User: The target is the putative catalytic core domain of a MazG NTP pyrophosphohydrolase from the Rhizobium/Agrobacterium group, and the binder is a nanobody.

Target sequence: MSATFKELSDRIGQVGDLYARVHAIERSADWYLLKLTEELGELTAEHLLITGRAKPNADGSGGTREALENEAADLFGQFVLYLRANEIDIEAAIERKWLRHLDQYVALGTEI

Starting nanobody: QVQLQESGGGLVQAGGSLRLSCAASGSISSFKRSGWYRQAPGKEREFVAAIFRLGITSYADSVKGRFTISRDNAKNTVYLQMNSLKPEDTAVYYCAVSESSTGINSYWGQGTQVTVSS

Structure prediction before any mutation:
């Protein structure tokens, strides 16, 4: 885990622990999956608003760059909490599943 | 801006019931978390109950089984049904909402007094 990502993950984890204690959240596996589903839906809604493909909210809220960024942060934060709860080394997994292909593409098709 | 106004507080004998209401000036369904908090004299404000946008609820251990939080999106109102009240439940009860499940509350109500006599 890179130093920058590890620091971010640890601080997100600290927020997660605090908010769960304050609100008596039982952090079951299902809870994280339900939160991920919710946050993905909210990101989708903001994306559709900012691209003009959803009806504007009655109060004029949403559909801004900031609103989109905030929903992206919510989704990412909840995913980090899921990874931590399941002890997933995401950097190792993404290296194995994704990043090994980077060298393959560079070697084969440096002409884009 | 959202304004929140609590109502339904009062004096009740131990074992009794009260229902608190929190009326919002805007759409309550747009918030990721709505909740109730309370503060007794000389004590820190503490969490009582929360309801999240998808309907998941959470309760402090001290009220679990006795209190029920609910939401009526059509009326922009959050409720706290308080049953089997104890003198220890005496406090000012505050409604609050957050734009984030994990963040601090964005808006707070003015509070309503609940007093439970022994």
């Amino acid at each position: 885990m890179s130093a920058t990502f590890k620091e971010l993950s640890d601080r997100i984890g600290q927020v997660g622990d605090l908010y769960a204690r304050v609100h008596a959240i039982e952090r079951s596996a299902d809870w994280y999956l339900l939160k991920l589903t919710e946050e993905l839906g909210e990101l989708t809604a903001e994306h559709l608003l900012i691209t003009g493909r959803a009806k504007p909210n009655a109060d004029g809220s949403g559909g801004t760059r900031e609103a989109l960024e905030n929903e992206a942060a919510d989704l990412f934060g909840q995913f980090v909490l899921y990874l931590r709860a399941n002890e997933i080394d995401i950097e190792a997994a993404i290296e194995r599943k994704w990043l090994r292909h980077l060298d393959q593409y560079v070697a084969l098709g440096t002409e884009i | 801006q959202v304004q929140l106004q609590e109502s339904g507080g009062g004096l009740v004998q131990a074992g009794g019931s009260l229902r608190l209401s929190c009326a919002a000036s805007g759409s309550i369904s747009s918030f990721k978390r709505s909740g109730w908090y309370r503060q007794a004299p000389g004590k820190e404000r503490e969490f009582v109950a929360a309801i999240f946008r998808l309907g998941i609820t959470s309760y402090a251990d001290s009220v679990k089984g006795r209190f029920t939080i609910s939401r009526d999106n059509a009326k922009n109102t959050v409720y706290l049904q308080m049953n089997s009240l104890k003198p220890e439940d005496t406090a000012v009860y505050y409604c609050a909402v957050s734009e984030s499940s994990t963040g601090i509350n964005s808006y707070w109500g003015q509070g309503t007094q609940v007093t439970v006599s022994s």

How does it sit on the target?

Advisor: It has no reliable predicted placement. All structures and binding changes here are computed from each variant's modelled interface, not measured. Numbering runs sequentially along each chain, and each variant is built on and compared with the baseline, the best design so far.

User: Rate I56M+T102E, in CDR2 and CDR3, as positive, negative or null for affinity. Neither original residue has a defined contact.

Advisor: Positive, the prediction says, and this becomes the baseline. A pose emerges with Met56 against target Trp31, Leu34 and Lys35, and Glu102 against target Tyr19, though near the like-charged Asp74. Flexible methionine plausibly suits that largely nonpolar patch, but either substitution could be responsible.

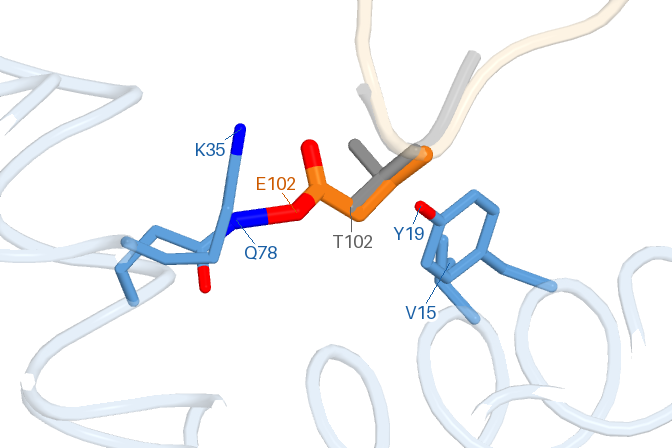
T102E near target Val15, Tyr19, Lys35 and Gln78, with the old side chain gray, the new one orange and target residues blue. Dashes in these pictures mark polar contacts in a single prediction; the text follows the consensus of the predictions, so the two can differ.

User: Is R33L+S101L an improvement or a regression? Arg33 in CDR1 touches and hydrogen-bonds to target His23, while Ser101 in CDR3 hydrogen-bonds to target Lys35.

Advisor: A large predicted regression, with no dependable pose. Leucine side chains can make neither hydrogen bond, which may explain it.

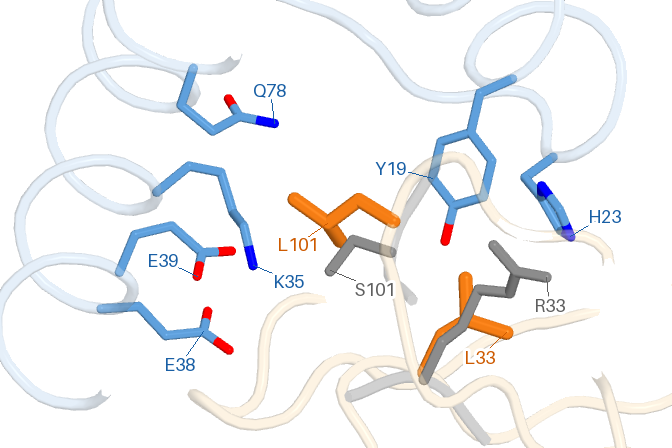
R33L+S101L with target Tyr19, His23, Lys35 and Glu39.

User: Is F52W+S101I predicted to improve on the baseline? Phe52 in CDR2 rests on target Ile25 and Trp31, and Ser101 bonds to target Lys35.

Advisor: No, a step backward, and the placement becomes uncertain. Tryptophan may be too bulky there, or isoleucine may suit the serine's polar surroundings poorly.

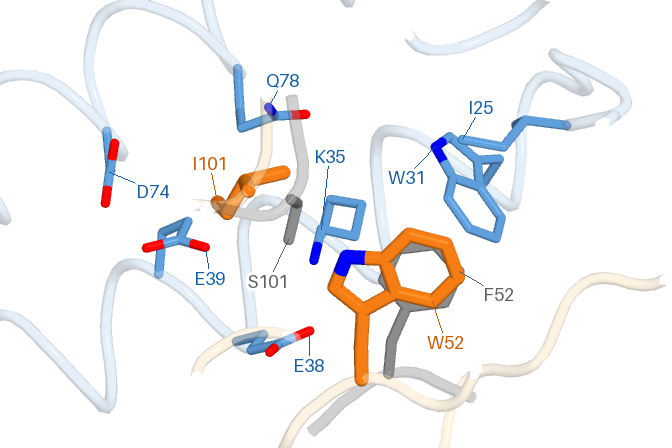
F52W+S101I with target Ile25, Trp31, Lys35 and Glu39.

User: Would R33Y+M56E be a stronger or weaker candidate? Arg33 bonds to target His23, and Met56 covers target Trp31, Leu34 and Lys35.

Advisor: Much weaker, by prediction, with no settled pose. Burying a charge against tryptophan and leucine is probably costly, though the change at 33 may contribute.

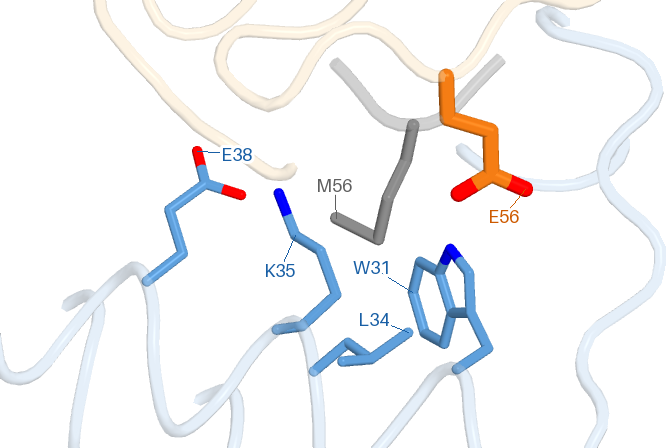
M56E with target Trp31, Leu34, Lys35 and Glu38.

User: Does F52D+R53N make it bind better? Phe52 contacts target Ile25 and Trp31, and its CDR2 neighbour Arg53 forms a salt bridge with target Glu42.

Advisor: No, predicted binding stays about the same, so the baseline stands. Asp52 forms a salt bridge with target Lys35 but sits near Glu38, and Asn53 hydrogen-bonds to target Glu42. Binder Leu54 and Ser101 gain contacts while Arg33 and Phe47 lose some, so the trades may cancel.

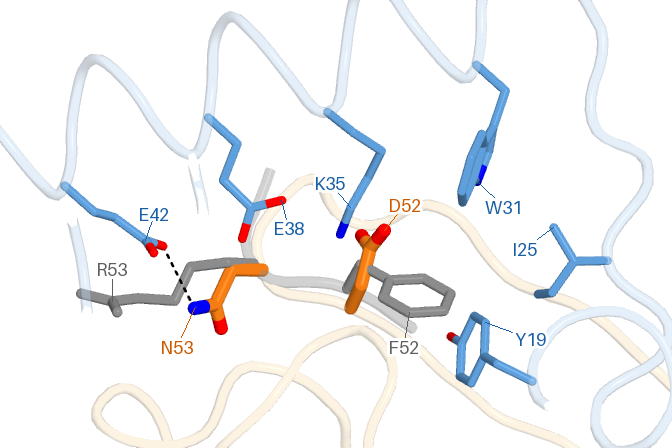
F52D+R53N with target Trp31, Lys35, Glu38 and Glu42.

User: How would you rate M56V+E102L for affinity? Met56 lies on target Trp31, Leu34 and Lys35, and Glu102 on target Tyr19, near Asp74.

Advisor: Negative, most likely, and the model cannot place it reliably. Valine may be too short to span the patch, and any relief of charge repulsion at 102 does not appear to compensate.

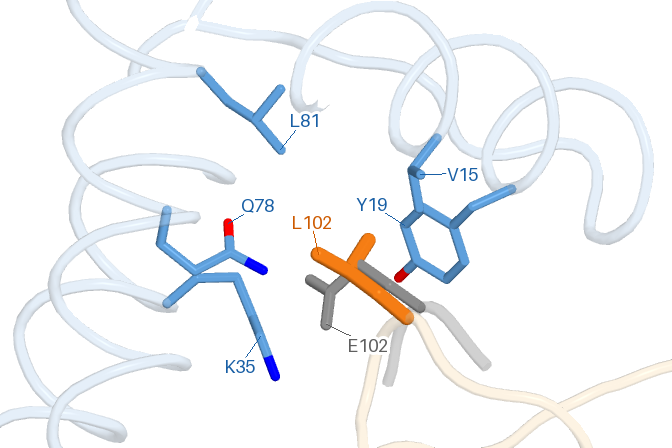
E102L with target Val15, Tyr19, Gln78 and Leu81.

User: Is S58N+Y59M, in CDR2, an improvement or a regression? Ser58 hydrogen-bonds to the backbone of target His23, and Tyr59 grazes target Ala24.

Advisor: Neither; it is predicted to perform on par and is not kept. Asn58 settles against target Ile25 and Trp31, Met59 makes no lasting contact, and binder Arg33 and Phe47 lose contacts with target His23 and Val22, respectively. The new packing may offset the lost bonds.

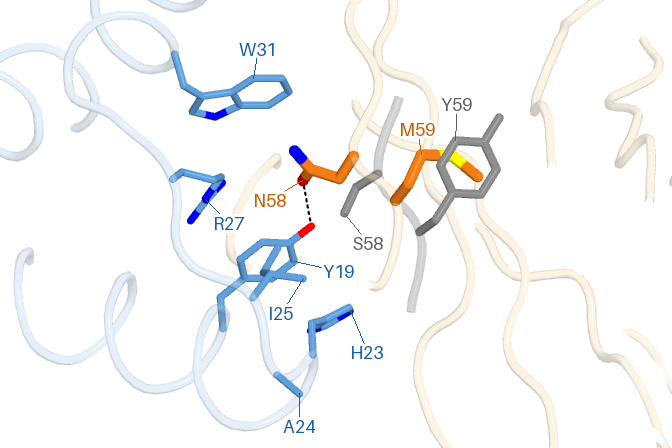
S58N+Y59M with target His23, Ala24, Ile25 and Trp31.

User: Is S101V+E102L expected to be an improvement? These CDR3 residues currently meet target Lys35 and Tyr19, respectively.

Advisor: No, a large predicted step backward, leaving no clear pose. Two hydrophobic side chains probably fit poorly among the target's nearby charged groups.

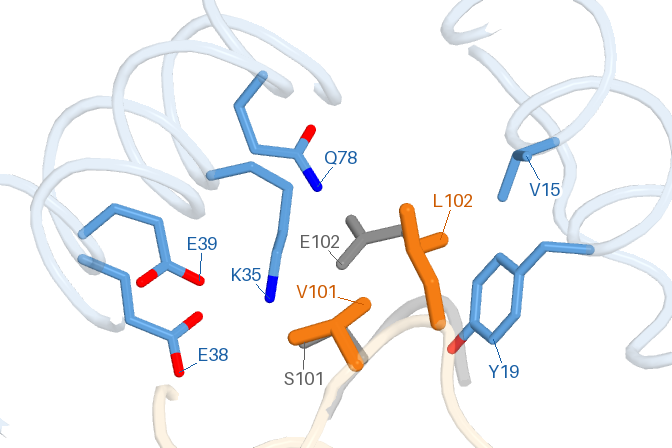
S101V+E102L with target Tyr19, Lys35, Glu39 and Gln78.

User: Would R33M+S101M be stronger or weaker? It replaces the hydrogen-bond partners of target His23 and Lys35.

Advisor: Weaker, it seems, and the modelled pose is again unreliable. Methionine is flexible, but that apparently cannot make up for the missing polar groups.

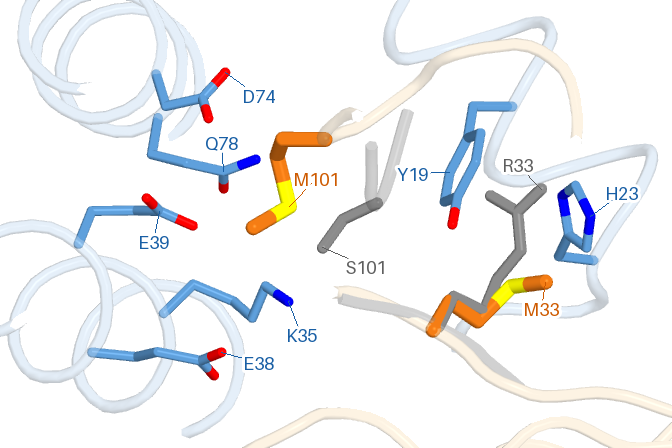
R33M+S101M with target His23, Lys35, Glu39 and Asp74.

User: Does F52Y+R53K help binding? Phe52 sits on target Ile25 and Trp31, and Arg53 pairs with target Glu42.

Advisor: Yes, predicted binding goes up, making this the baseline. Tyr52 keeps both contacts and also touches and hydrogen-bonds to target Tyr19. Lys53 keeps the salt bridge and lies along target Glu38 and Glu42, although binder Phe47 leaves target Val22. Both substitutions preserve the old chemistry while adding contacts, so either could account for the gain.

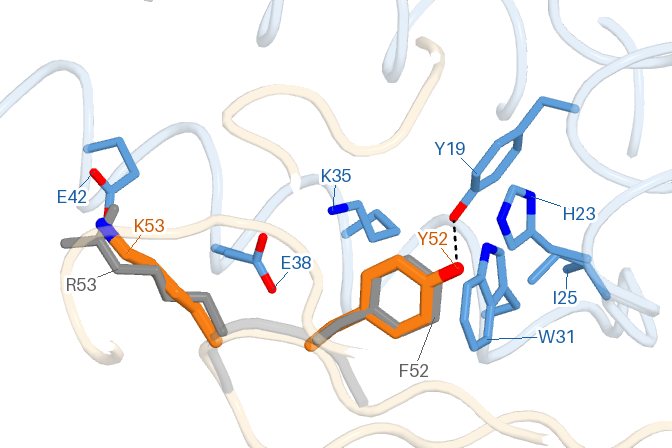
F52Y+R53K with target Tyr19, Ile25, Trp31, Glu38 and Glu42.

User: Rate S58F+S101Y for affinity. These serines hydrogen-bond to the target's His23 backbone and Lys35, respectively.

Advisor: Strongly negative in the prediction, with no trustworthy pose. Aromatic rings probably crowd sites where a small hydroxyl fits.

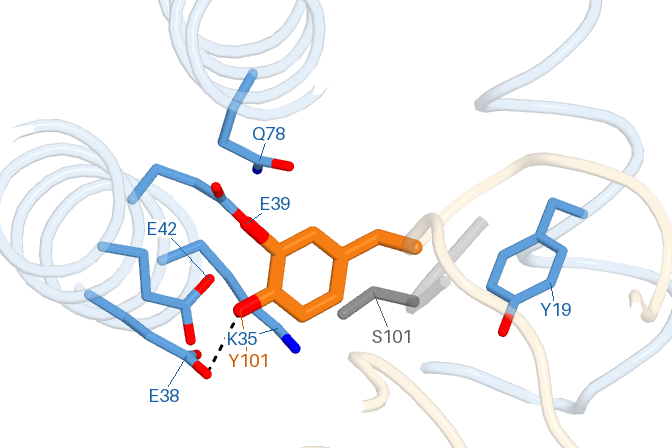
S101Y with target Tyr19, Lys35, Glu38 and Glu39.

User: Is S58A+Y59R an improvement or a regression? Ser58 holds the target's His23 backbone, and Tyr59 brushes target Ala24.

Advisor: A predicted regression. Ala58 only skims target Ile25, and Arg59 skims Ala24. Binder Arg33 shifts from target His23 to Tyr19, and binder Phe47 leaves target Ala24. Unlike asparagine, alanine offers little packing in return for the lost bond, which may be the cost.

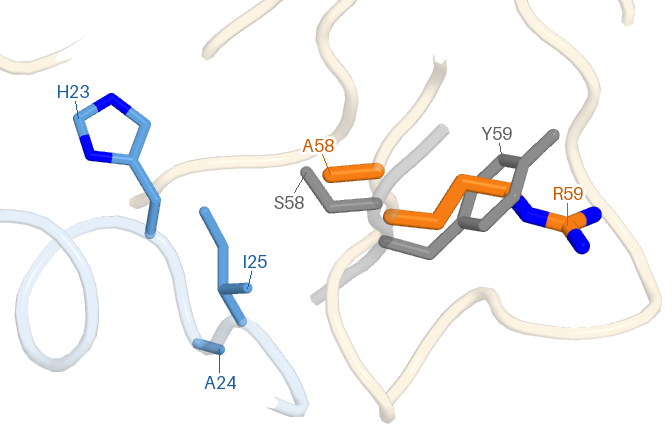
S58A+Y59R with target His23, Ala24 and Ile25.

User: Is Y59L+S101R predicted to beat the baseline? Tyr59 has only its light contact with target Ala24, while Ser101 bonds to target Lys35.

Advisor: No, it falls far behind and has no convincing pose. Arginine might seem suited to the nearby target glutamates, but it is long and could repel Lys35. The leucine's share is unknown.

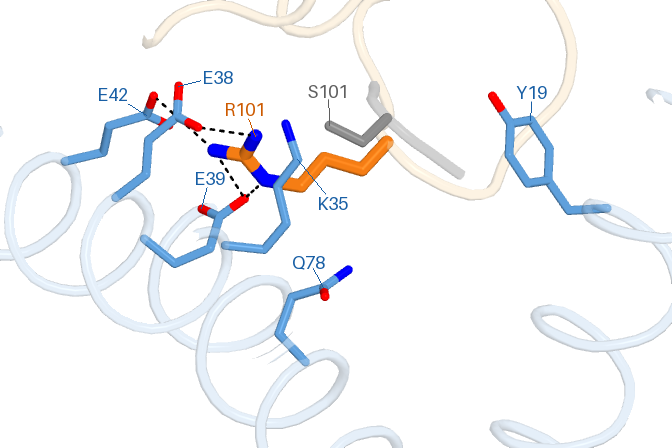
S101R with target Lys35, Glu38, Glu39 and Glu42.

User: Would S30R+I104L, in CDR1 and CDR3, be stronger or weaker? Neither current residue touches the target consistently.

Advisor: Stronger, the model suggests, and it becomes the baseline. Arg30 just reaches target Asp59, while Leu104 makes no steady contact. Binder Arg33 trades target His23 for a hydrogen bond and packing with Tyr19, binder Ser101 adds a bond to target Glu39, and binder Phe47 leaves target Ala24. Charge attraction or this resettling could be the reason.

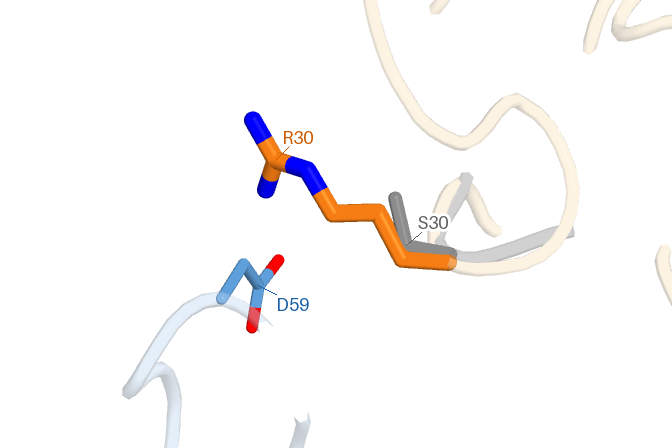
S30R with target Asp59.

User: Does R33S+E99K make it bind better? Arg33 now touches and bonds to target Tyr19, and Glu99 in CDR3 has no lasting contact.

Advisor: Yes, predicted binding rises, and both carry forward. Ser33 only brushes target Tyr19, and Lys99 has no steady partner. Binder Leu54 gains a backbone hydrogen bond to target Glu38, while binder Ser101 gives up bonds to target Tyr19 and Lys35, bonds to Gln78 and packs against Asp74. Arginine at 33 is thus dispensable here. A small residue may let the loops resettle, or lysine may suit the acidic surface.

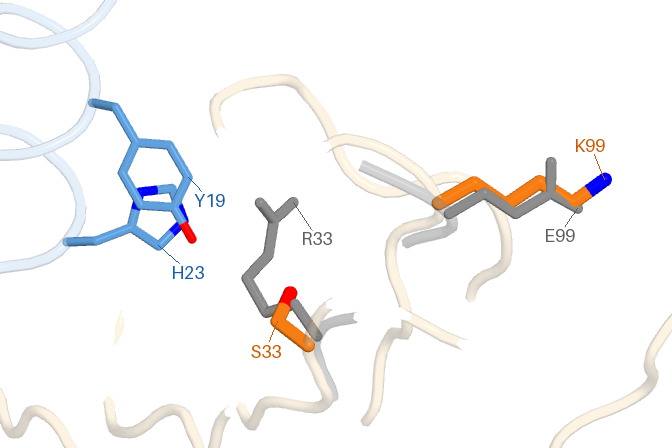
R33S+E99K with target Tyr19 and His23.

User: What is your affinity rating for K53R+M56I? Lys53 engages target Glu38 and Glu42, and Met56 spans target Trp31, Leu34 and Lys35.

Advisor: Negative, most likely. In the model, Arg53 keeps all of lysine's contacts, but Ile56 no longer reaches target Lys35. That points toward the shorter, branched isoleucine without isolating it.

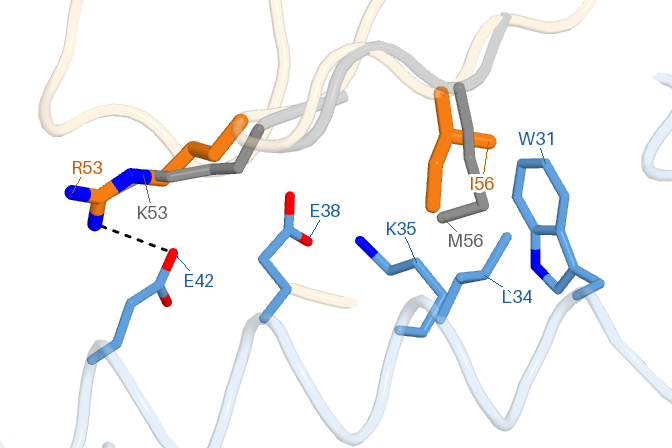
K53R+M56I with target Trp31, Leu34, Lys35, Glu38 and Glu42.

User: Is N105P+S106D an improvement or a regression? Neither CDR3 residue has a steady target contact.

Advisor: Neither; the prediction is on par, and the baseline stays. The replacements also stay clear of the target, probably explaining the tolerance.

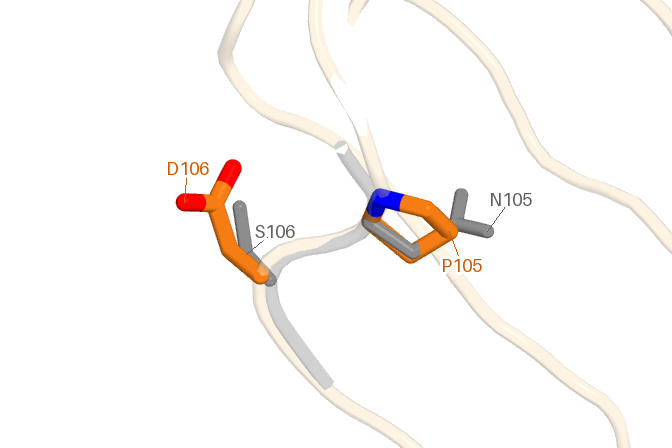
N105P+S106D, with no target residue close enough to draw.

User: Is Y52F+S58G predicted to be an improvement? Tyr52 bonds to target Tyr19 and rests on Tyr19, Ile25 and Trp31, while Ser58 bonds to the target's His23 backbone.

Advisor: No, a large step backward. Phe52 retains the packing but loses the hydrogen bond, and Gly58 only grazes target His23 and Ala24. Binder Leu54 also loses its packing on target Thr37 and its bond to Glu38. Removing both hydroxyls, with glycine's added flexibility, may loosen CDR2.

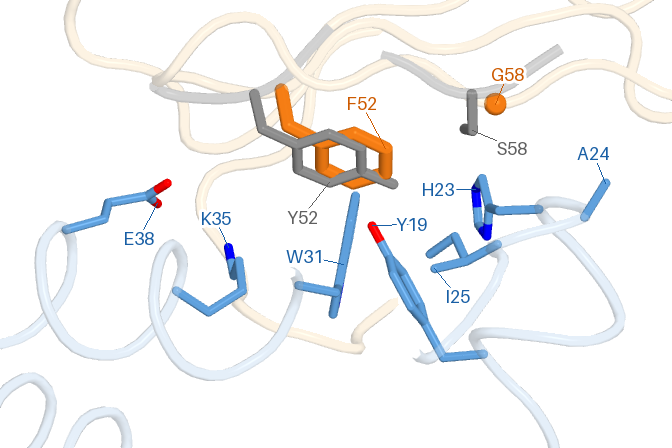
Y52F+S58G with target Tyr19, His23, Ala24, Ile25 and Trp31.

User: Would M56I+E102I be stronger or weaker? Met56 covers target Trp31, Leu34 and Lys35, and Glu102 now contacts target Tyr19 and Leu81 and hydrogen-bonds to Gln78.

Advisor: Weaker, as modelled. Ile56 again misses target Lys35, and Ile102 lies against target Val15 and Tyr19 without the Gln78 bond. Binder Ser101 returns from target Asp74 and Gln78 to Tyr19 and Lys35, and binder Leu54 loses its bond to target Glu38. Lost reach and lost polar contacts may both matter.

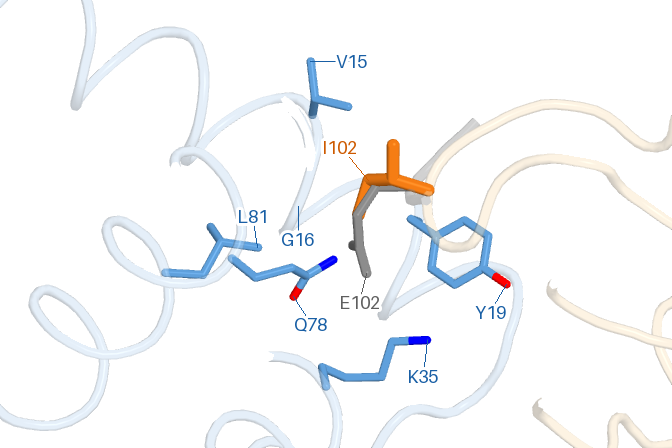
E102I with target Val15, Tyr19, Gln78 and Leu81.

User: Which design comes out best overall?

Advisor: The one carrying S30R+R33S+F52Y+R53K+I56M+E99K+T102E+I104L. It is predicted to be far better than the start, with moderate confidence in its interface.

Final nanobody: QVQLQESGGGLVQAGGSLRLSCAASGSISRFKSSGWYRQAPGKEREFVAAIYKLGMTSYADSVKGRFTISRDNAKNTVYLQMNSLKPEDTAVYYCAVSKSSEGLNSYWGQGTQVTVSS

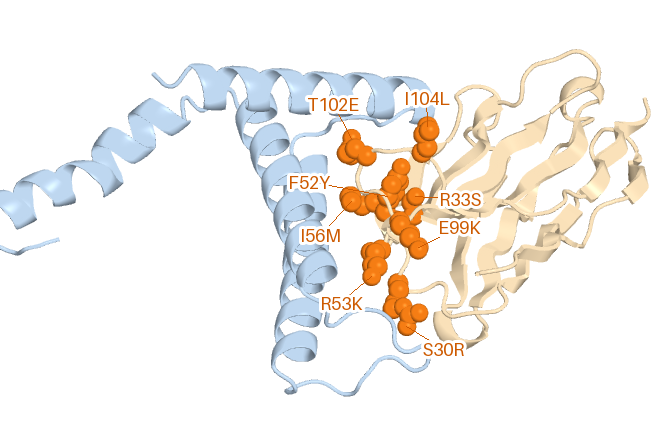
The final complex, with the target pale blue, the binder pale orange and side chains that differ from the start as orange spheres.

User: What does this target want from a binder?

Advisor: The predictions favor a CDR2 that combines packing with hydrogen bonds. That means tyrosine at 52 for target Tyr19, Ile25 and Trp31, leucine at 54 against Thr37 and Glu38, long, flexible methionine at 56 across Trp31, Leu34 and Lys35, and serine at 58 for the His23 backbone.

They also favor positive charges facing the target's acidic residues. Binder Lys53 pairs with target Glu42, binder Arg30 with target Asp59, binder Lys32 with target Glu39, Glu71 and Asp74, and framework Lys64 with target Glu26. Framework Tyr37 and Phe47 meet target His23. In CDR3, small, polar Ser101 bonds to target Glu39 and Gln78, and Glu102 bonds to Gln78 while resting on Tyr19 and Leu81.

The predictions argue against larger side chains at 101, aliphatic ones at 102, branched or acidic ones at 56, large hydrophobic ones at 33, and glycine, alanine or phenylalanine at 58. Because substitutions come in pairs, each single-position preference remains an inference.